# Side-chain replacements in a nanobody against a B box-type protein

The target was the B box-type domain-containing protein from Thermoprotei.

Target sequence, possibly a single domain of the protein: MGKKNAKCEICEELEAVHICKICGRCVCSEHFNAKRRICVVCEESLCEICRKYLAIGSCTKCGRIVCEKCSRQLDPVRLVCILCYGK

Starting nanobody (VHH), numbered sequentially rather than by an antibody scheme: EVQLVESGGGVVQPGRSLRLSCAASGFLSKIYRMHWVRQAPGKGLEWIGNILGKTYIKYNPSLKSLVTISRDDSTNTLYLQMNSLRAEDTAIYYCARSYSNEDSDGYYAEFDSWGKGTLVTVSS

In silico complex, binder last:
Amino acid sequence: MGKKNAKCEICEELEAVHICKICGRCVCSEHFNAKRRICVVCEESLCEICRKYLAIGSCTKCGRIVCEKCSRQLDPVRLVCILCYGK
Amino acid sequence: EVQLVESGGGVVQPGRSLRLSCAASGFLSKIYRMHWVRQAPGKGLEWIGNILGKTYIKYNPSLKSLVTISRDDSTNTLYLQMNSLRAEDTAIYYCARSYSNEDSDGYYAEFDSWGKGTLVTVSS
């Protein structure tokens, strides 16, 4: 990252010393999960059904954040998770 | 497809409060740095602030006492609460997305998606 990325890209307060393997953000130790090597934003954004892939949106019926595999697109703006689809 | 839809604008009296909404679809807004920006009649764009995740919020220092940005993950919607509205707050209010976390507060070249905006008129 350049000179502007010396600070954590999440809090913008502490020095960035890690790189998230999912999103590539440079983050401080406070906002990094060292065991998973991902930042806290990516950790919080994992699909609530499978917990393996990043969510791409929220289910219009239940509000779960879900990945592409655990969801179906109802129209250009609405997403439904596989648990709510067909209900 | 990526869409951002602002709502909640309208005519309000000076001194009152108003909450604007930005409904995001086609992507999870939590992953991106999401911005509020406004444009008063005849003026340039003015950056209001941004949010990353639920709690990582940055404000334009000149506006931070007047505004609050928040988000609801279950509806993939972000909000702009505005208090003690003044005539100079009359503007079209936009939400916008950036993926890059380079210091982009006020540098709009990094914003890759914008809503159509919602008009706020502070009348008197």

All structures and changes in binding described here were computed by a model, and none was measured experimentally.

## The CDR1 and CDR2 surfaces

The Y56R mutant, altered in CDR2, ranked worse than its parent, the starting design. The binder's tyrosine had rested against target I10 and H31, and with arginine there the model could not place the nanobody reliably. A flexible, charged chain was probably a poor substitute for a flat ring on this patch.

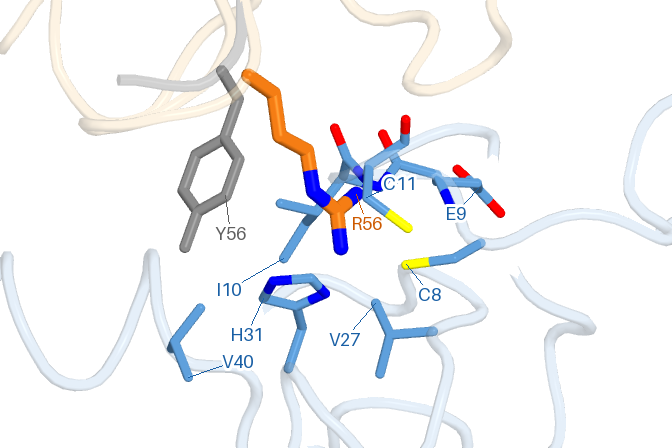
Y56R laid onto the parent's pose near target I10, H31 and V40, with the old side chain gray, the new one orange and target residues blue. These views use one predicted model apiece and draw its polar contacts as dashes; the description keeps to bonds found in a majority of the models.

In CDR1, I31V was predicted to be damaging. The isoleucine had touched target S45 and L54 while its backbone hydrogen-bonded to target R25; the mutant had no dependable docking. Valine keeps the backbone groups but is a carbon shorter, which suggested that side-chain reach mattered here.

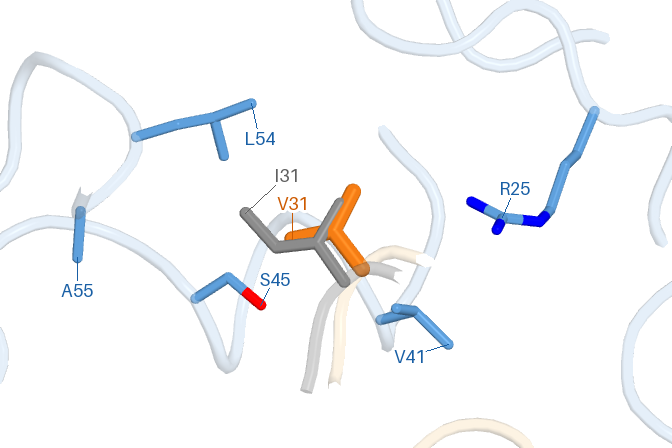
I31V beside target R25, S45 and L54.

Predicted affinity fell with F27N, also in CDR1. The phenylalanine had formed a main-chain hydrogen bond with the backbone of target I56, and the mutant's placement was uncertain. Asparagine could make the same bond, so that contact alone did not explain the result. The ring may have helped to hold the loop in shape.

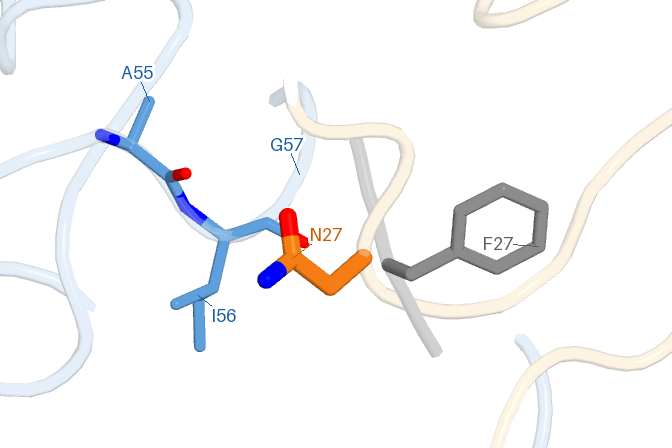
F27N laid onto the parent's pose, with target A55, I56 and G57.

Y56P made the nanobody less likely to bind, by the model. It removed the CDR2 ring that lay on target I10 and H31, and no trustworthy complex emerged. Proline also constrains the backbone, but since arginine fared similarly, loss of the ring was the simplest shared explanation.

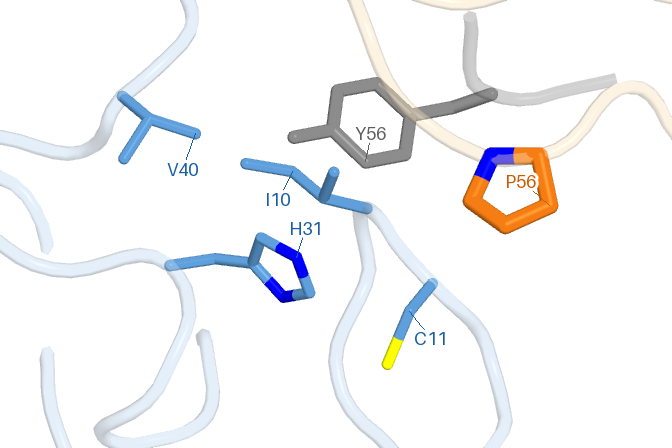
Y56P laid onto the parent's pose, with target I10, C11, H31 and V40.

## Around target E9, I10 and S45

The CDR3 replacement E102Y ranked far better and became the new parent. The glutamate had made no lasting contact, whereas the tyrosine hydrogen-bonded to target E9. Binder S100 also gained a hydrogen bond to E9. In CDR2, K58 moved its salt bridge from target E12 to E13 and bonded to the backbone of target C11, while L52 lost its packing against target R25. Exchanging a negative charge for a hydrogen-bond donor plausibly let CDR3 settle against this acidic loop.

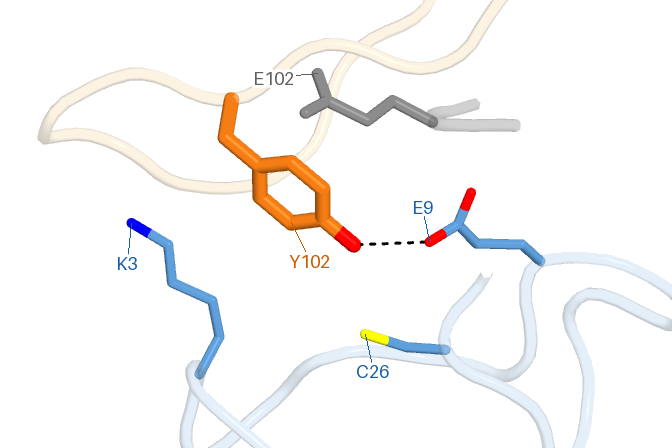
E102Y with target K3, E9 and C26, the old binder laid onto the new pose.

The L52K mutant was expected to be a much weaker binder. In the parent, this CDR2 leucine sat against target I10 and V41; with lysine, the model found no convincing arrangement. Both partners are hydrophobic, and a charged amine between them would probably give up water with little in return.

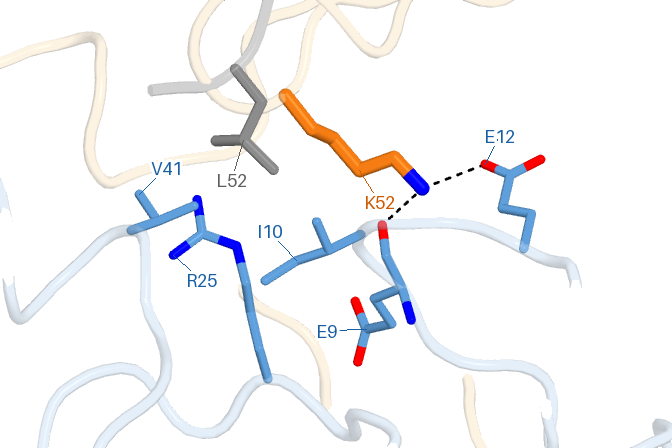
L52K among target E9, I10, R25 and V41.

I31L+A109Y was predicted to be advantageous, and both replacements were carried forward. In CDR1, leucine kept the isoleucine's backbone bond to target R25 and its packing against target S45 and L54. In CDR3, where alanine had had no stable partner, tyrosine lay against target E12 and hydrogen-bonded to it. The new contacts made Y109 a tempting explanation, but neither replacement was tested alone, so the credit could not be divided.

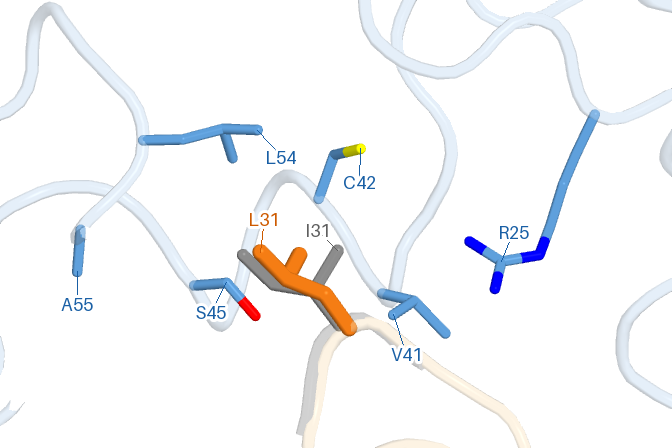
I31L with target R25, S45 and L54.

K30R, in CDR1, was predicted to be tolerated, ranking about level with the parent, which was retained. Arginine preserved the lysine's hydrogen bond to the backbone of target E44 and its contact with target S45. It gave up the salt bridge and packing with E44 but added a hydrogen bond to S45. In the framework, a backbone bond to target S58 passed from binder S74 to D73, and S74 left target G63; binder Y102 also reached target A6. These gains and losses apparently balanced.

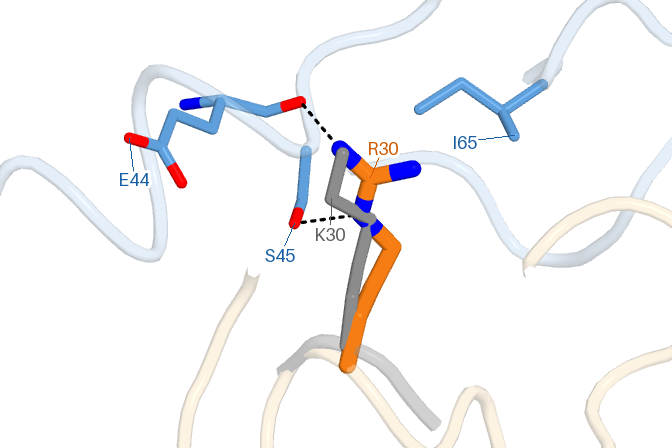
K30R beside target E44, S45 and I65.

With L52D, predicted affinity fell sharply. The CDR2 leucine that had covered target I10 and V41 gave way to a short carboxylate, and the complex could no longer be modelled with confidence. Charges of both signs had now been very damaging here, pointing to a need for a nonpolar side chain.

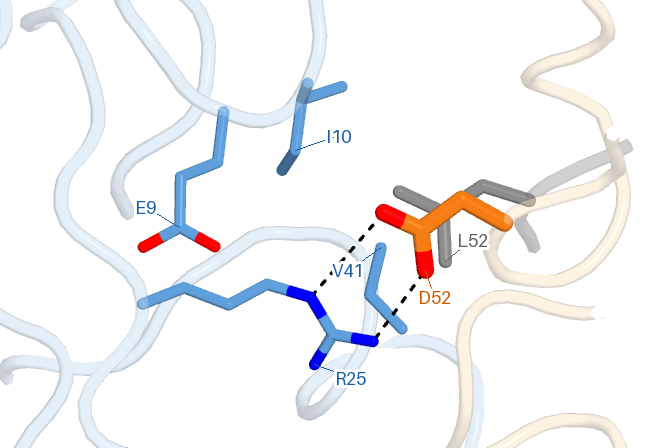
L52D among target E9, I10, R25 and V41.

## Position 100 and the acidic loop

S100F, in CDR3, ranked worse than the parent. Serine by this stage only packed against target E9, and phenylalanine did the same. Elsewhere, binder Y107 gained a hydrogen bond to the backbone of target A6, and binder Y56 lost one to target H31. A large ring with no donor group probably had little to offer the glutamate.

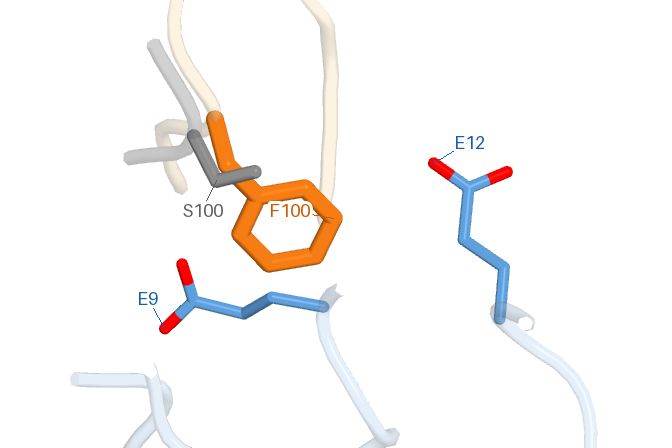
S100F with target E9 and E12.

Predicted affinity rose with S100N, and this mutant became the parent. Asparagine kept the packing against target E9 and added a hydrogen bond to it, as suits an amide that reaches slightly farther than serine's hydroxyl. The bond between binder Y56 and target H31 disappeared here too, so its loss alone was unlikely to account for the phenylalanine result.

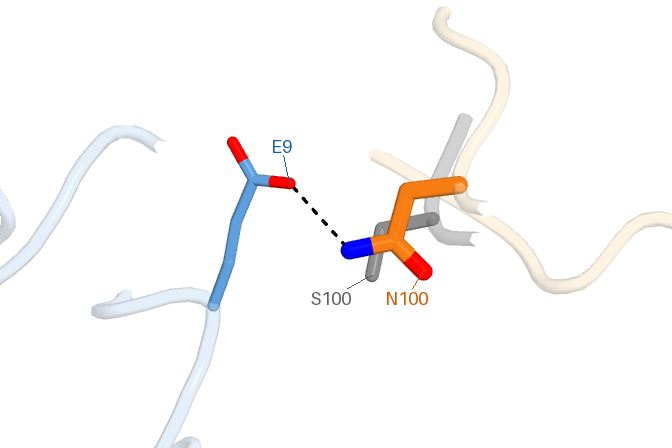
S100N beside target E9.

At the same position, N100Y was expected to give a weaker binder. Tyrosine spread across target E9 and E12 but lacked the asparagine's hydrogen bond to E9. Its neighbours changed as well: binder Y102 lost both its bond and its packing with E9, and binder Y107 lost its bond to the backbone of target C8 while gaining contact with target A6. Taken with S100F, this suggested that an aromatic ring was too bulky here, even one carrying a donor.

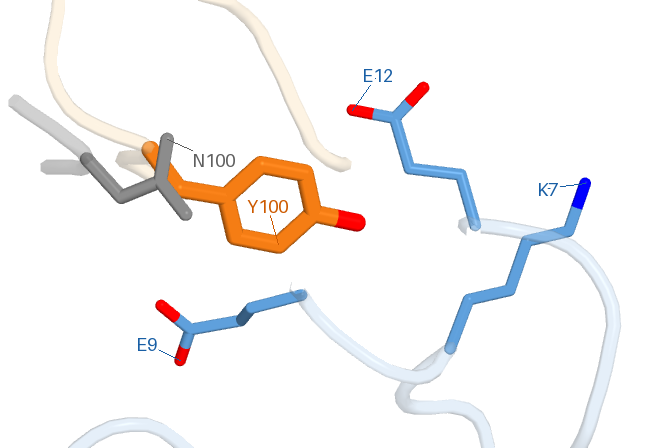
N100Y with target K7, E9 and E12.

## Along target E44, L54 and A55

The double mutant L31W+Y102W was less likely to bind, by the model. In CDR1, W31 kept the backbone bond to target R25 and the contact with L54, but touched target C23 and C42 instead of S45. In CDR3, W102 still lay against target K3 and E9 and reached A6, yet lacked the tyrosine's hydrogen bond to E9. Packing was also lost between binder R33 and target E12, and between binder N100 and E9. The larger rings may have disturbed their neighbours, though neither could be blamed separately.

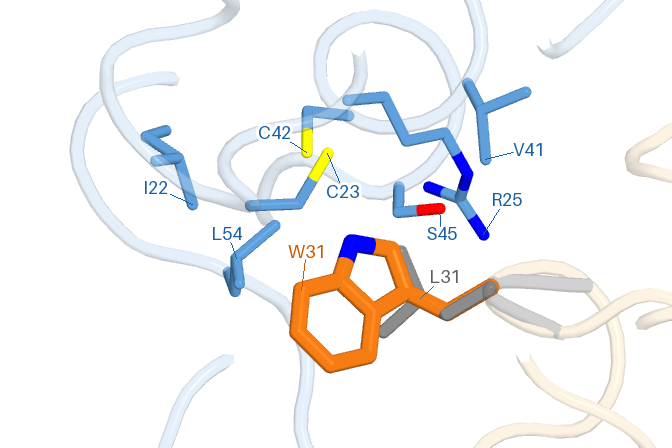
L31W among target C23, R25, C42, S45 and L54.

K54R, in CDR2, left predicted affinity essentially unchanged and was not carried forward. Lysine and arginine each hydrogen-bonded to target E44 through the binder's backbone, and the only loss was the packing of binder R33 against target E12. A main-chain contact would be expected to survive an exchange between long, positive side chains.

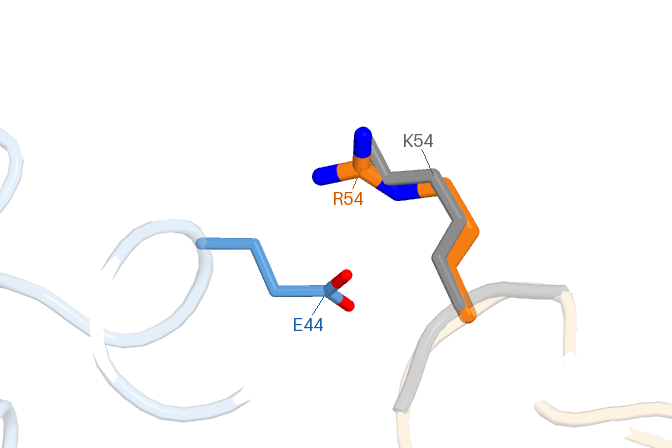
K54R beside target E44.

L28T, in CDR1, ranked far worse. The leucine touched target A55 in the parent, and the threonine mutant could not be docked with any certainty. That contact seemed modest for so large an effect, although in the starting design L28 had also lain against target S45, I56, G57 and I65. Shorter, polar and branched near the backbone, threonine may have covered this surface poorly or changed the loop's shape.

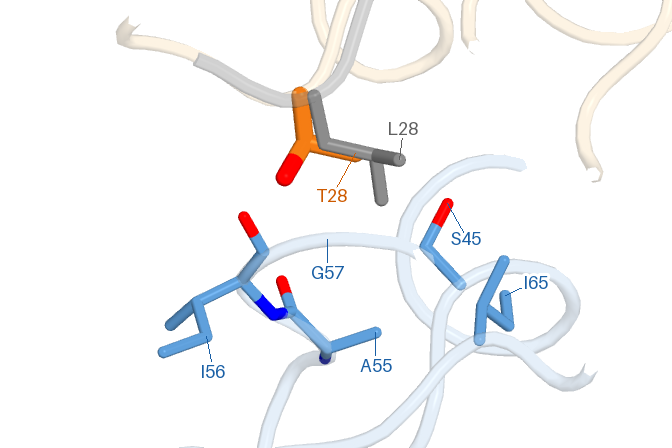
L28T laid onto the parent's pose, with target S45, A55, I56 and I65.

## CDR3 near the target's N-terminal end

G106E+Y107E was predicted to be severely damaging. Binder G106 had only grazed target K3, but Y107 had lain across target K7, E9 and E12, hydrogen-bonding to E12 and to the backbone of C8. Neither glutamate found a lasting partner, and the nanobody shifted on the target. Binder R33 lost its packing with target E12, K58 its salt bridge with target E13, and N100 its bond to target E9. Removing the ring and bringing negative charge to an acidic loop were both plausible causes, as was losing the glycine.

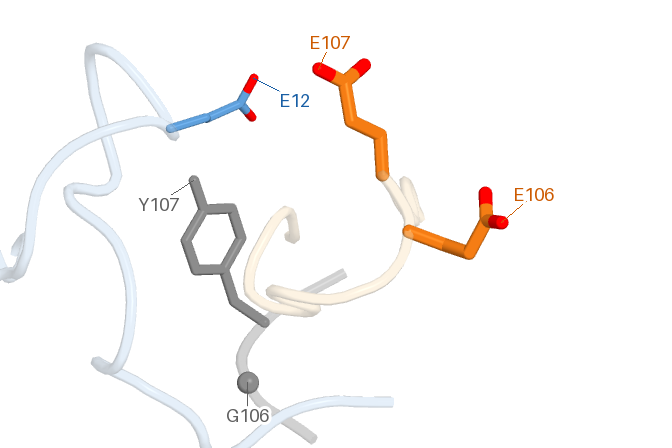
G106E+Y107E with target E12, the old binder laid onto the new pose.

Y32W+G106R produced a large fall in predicted affinity. In CDR1, tryptophan merely brushed target R25, as tyrosine had, while the arginine in CDR3 held no persistent contact. The main losses lay elsewhere: binder N100 and Y102 both stopped hydrogen-bonding to target E9, and N100 no longer packed against it. This hinted at a distorted CDR3, although the pair did not isolate either replacement.

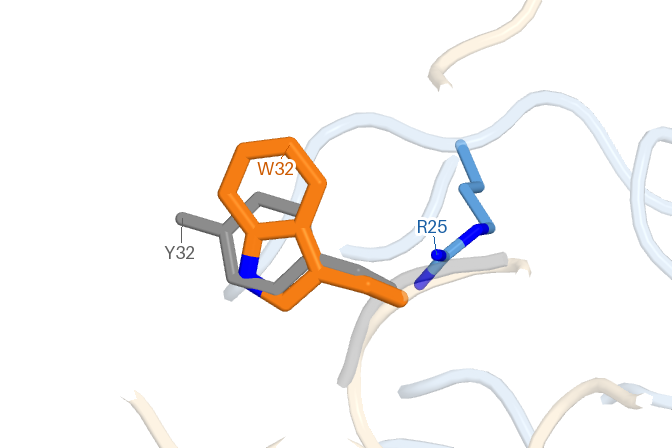
Y32W beside target R25.

On its own, G106L was expected to make a far weaker binder. Glycine had scarcely reached target K3, and leucine made no regular contact at all. Even so, binder Y102 lost its bond and packing with target E9, and binder Y107 lost its bond to the backbone of target C8. Glycine can adopt backbone angles that are costly for other residues, so G106 probably permitted a loop shape that presented these tyrosines to the target.

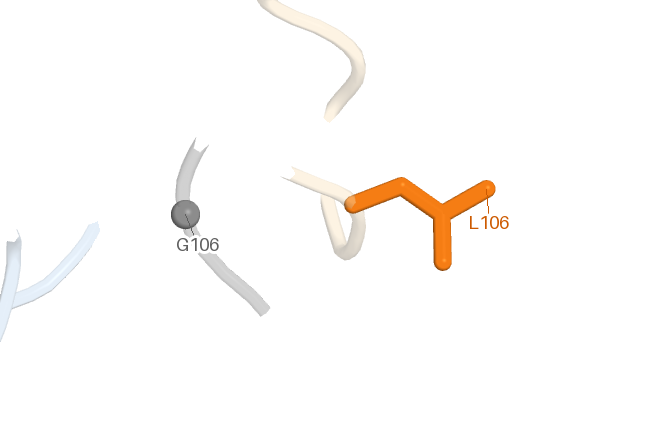
G106L, with the old binder laid onto the new pose and no target residue near enough to draw.

The CDR3 pair Y99N+G106Y ranked far worse than the parent. Neither the old nor the new residue at position 99 engaged the target consistently, and Y106 found nothing to replace the glycine's faint contact with target K3. Binder N100 and Y102 again lost their hydrogen bonds to target E9, along with the packing of N100. A contribution from Y99N could not be excluded, but every mutant lacking G106 had fared very poorly, consistent with a structural role for the glycine.

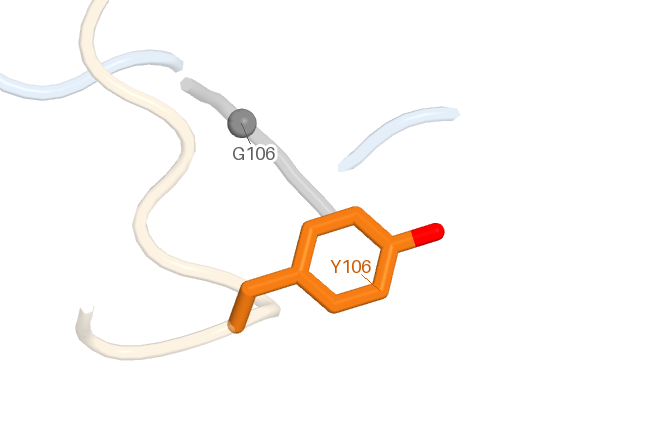
G106Y, with the old binder laid onto the new pose and no target residue within drawing range.

## The interface as a whole

The best design carried I31L+S100N+E102Y+A109Y. It ranked far better than the start, and its interface was predicted with confidence.

Its sequence was: EVQLVESGGGVVQPGRSLRLSCAASGFLSKLYRMHWVRQAPGKGLEWIGNILGKTYIKYNPSLKSLVTISRDDSTNTLYLQMNSLRAEDTAIYYCARSYNNYDSDGYYYEFDSWGKGTLVTVSS

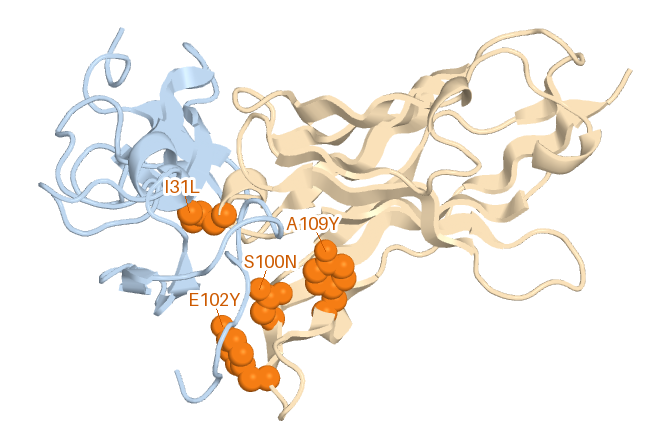
The whole final complex, with the target pale blue, the binder pale orange and side chains that differ from the start as orange spheres.

The predictions favored a binder that met the target's acidic loop, from E9 to E13, with hydrogen-bond donors and positive charge. In CDR3, that meant a compact amide at 100 and a tyrosine at 102 for target E9, and tyrosines at 107 and 109 for target E12, although these latter positions were only changed in pairs. Binder R33 and K58 supplied salt bridges to target E12 and E13, respectively. Glycine was preferred at 106, apparently to keep its neighbours in position.

In the other loops, the model favored leucine at binder position 52 against target I10 and V41, and tyrosine at 56 against target I10, H31 and V40. CDR1 did best with phenylalanine at 27 and leucine-sized hydrophobic side chains at 28 and 31, near target A55 and L54. Either lysine or arginine served at binder positions 30 and 54.

The predictions argued against charge at binder position 52, smaller or more polar residues at 27, 28 and 31, loss of the ring at 56, aromatic bulk at 100, acidic residues in the part of CDR3 facing the target's glutamates, and giving up the glycine at 106.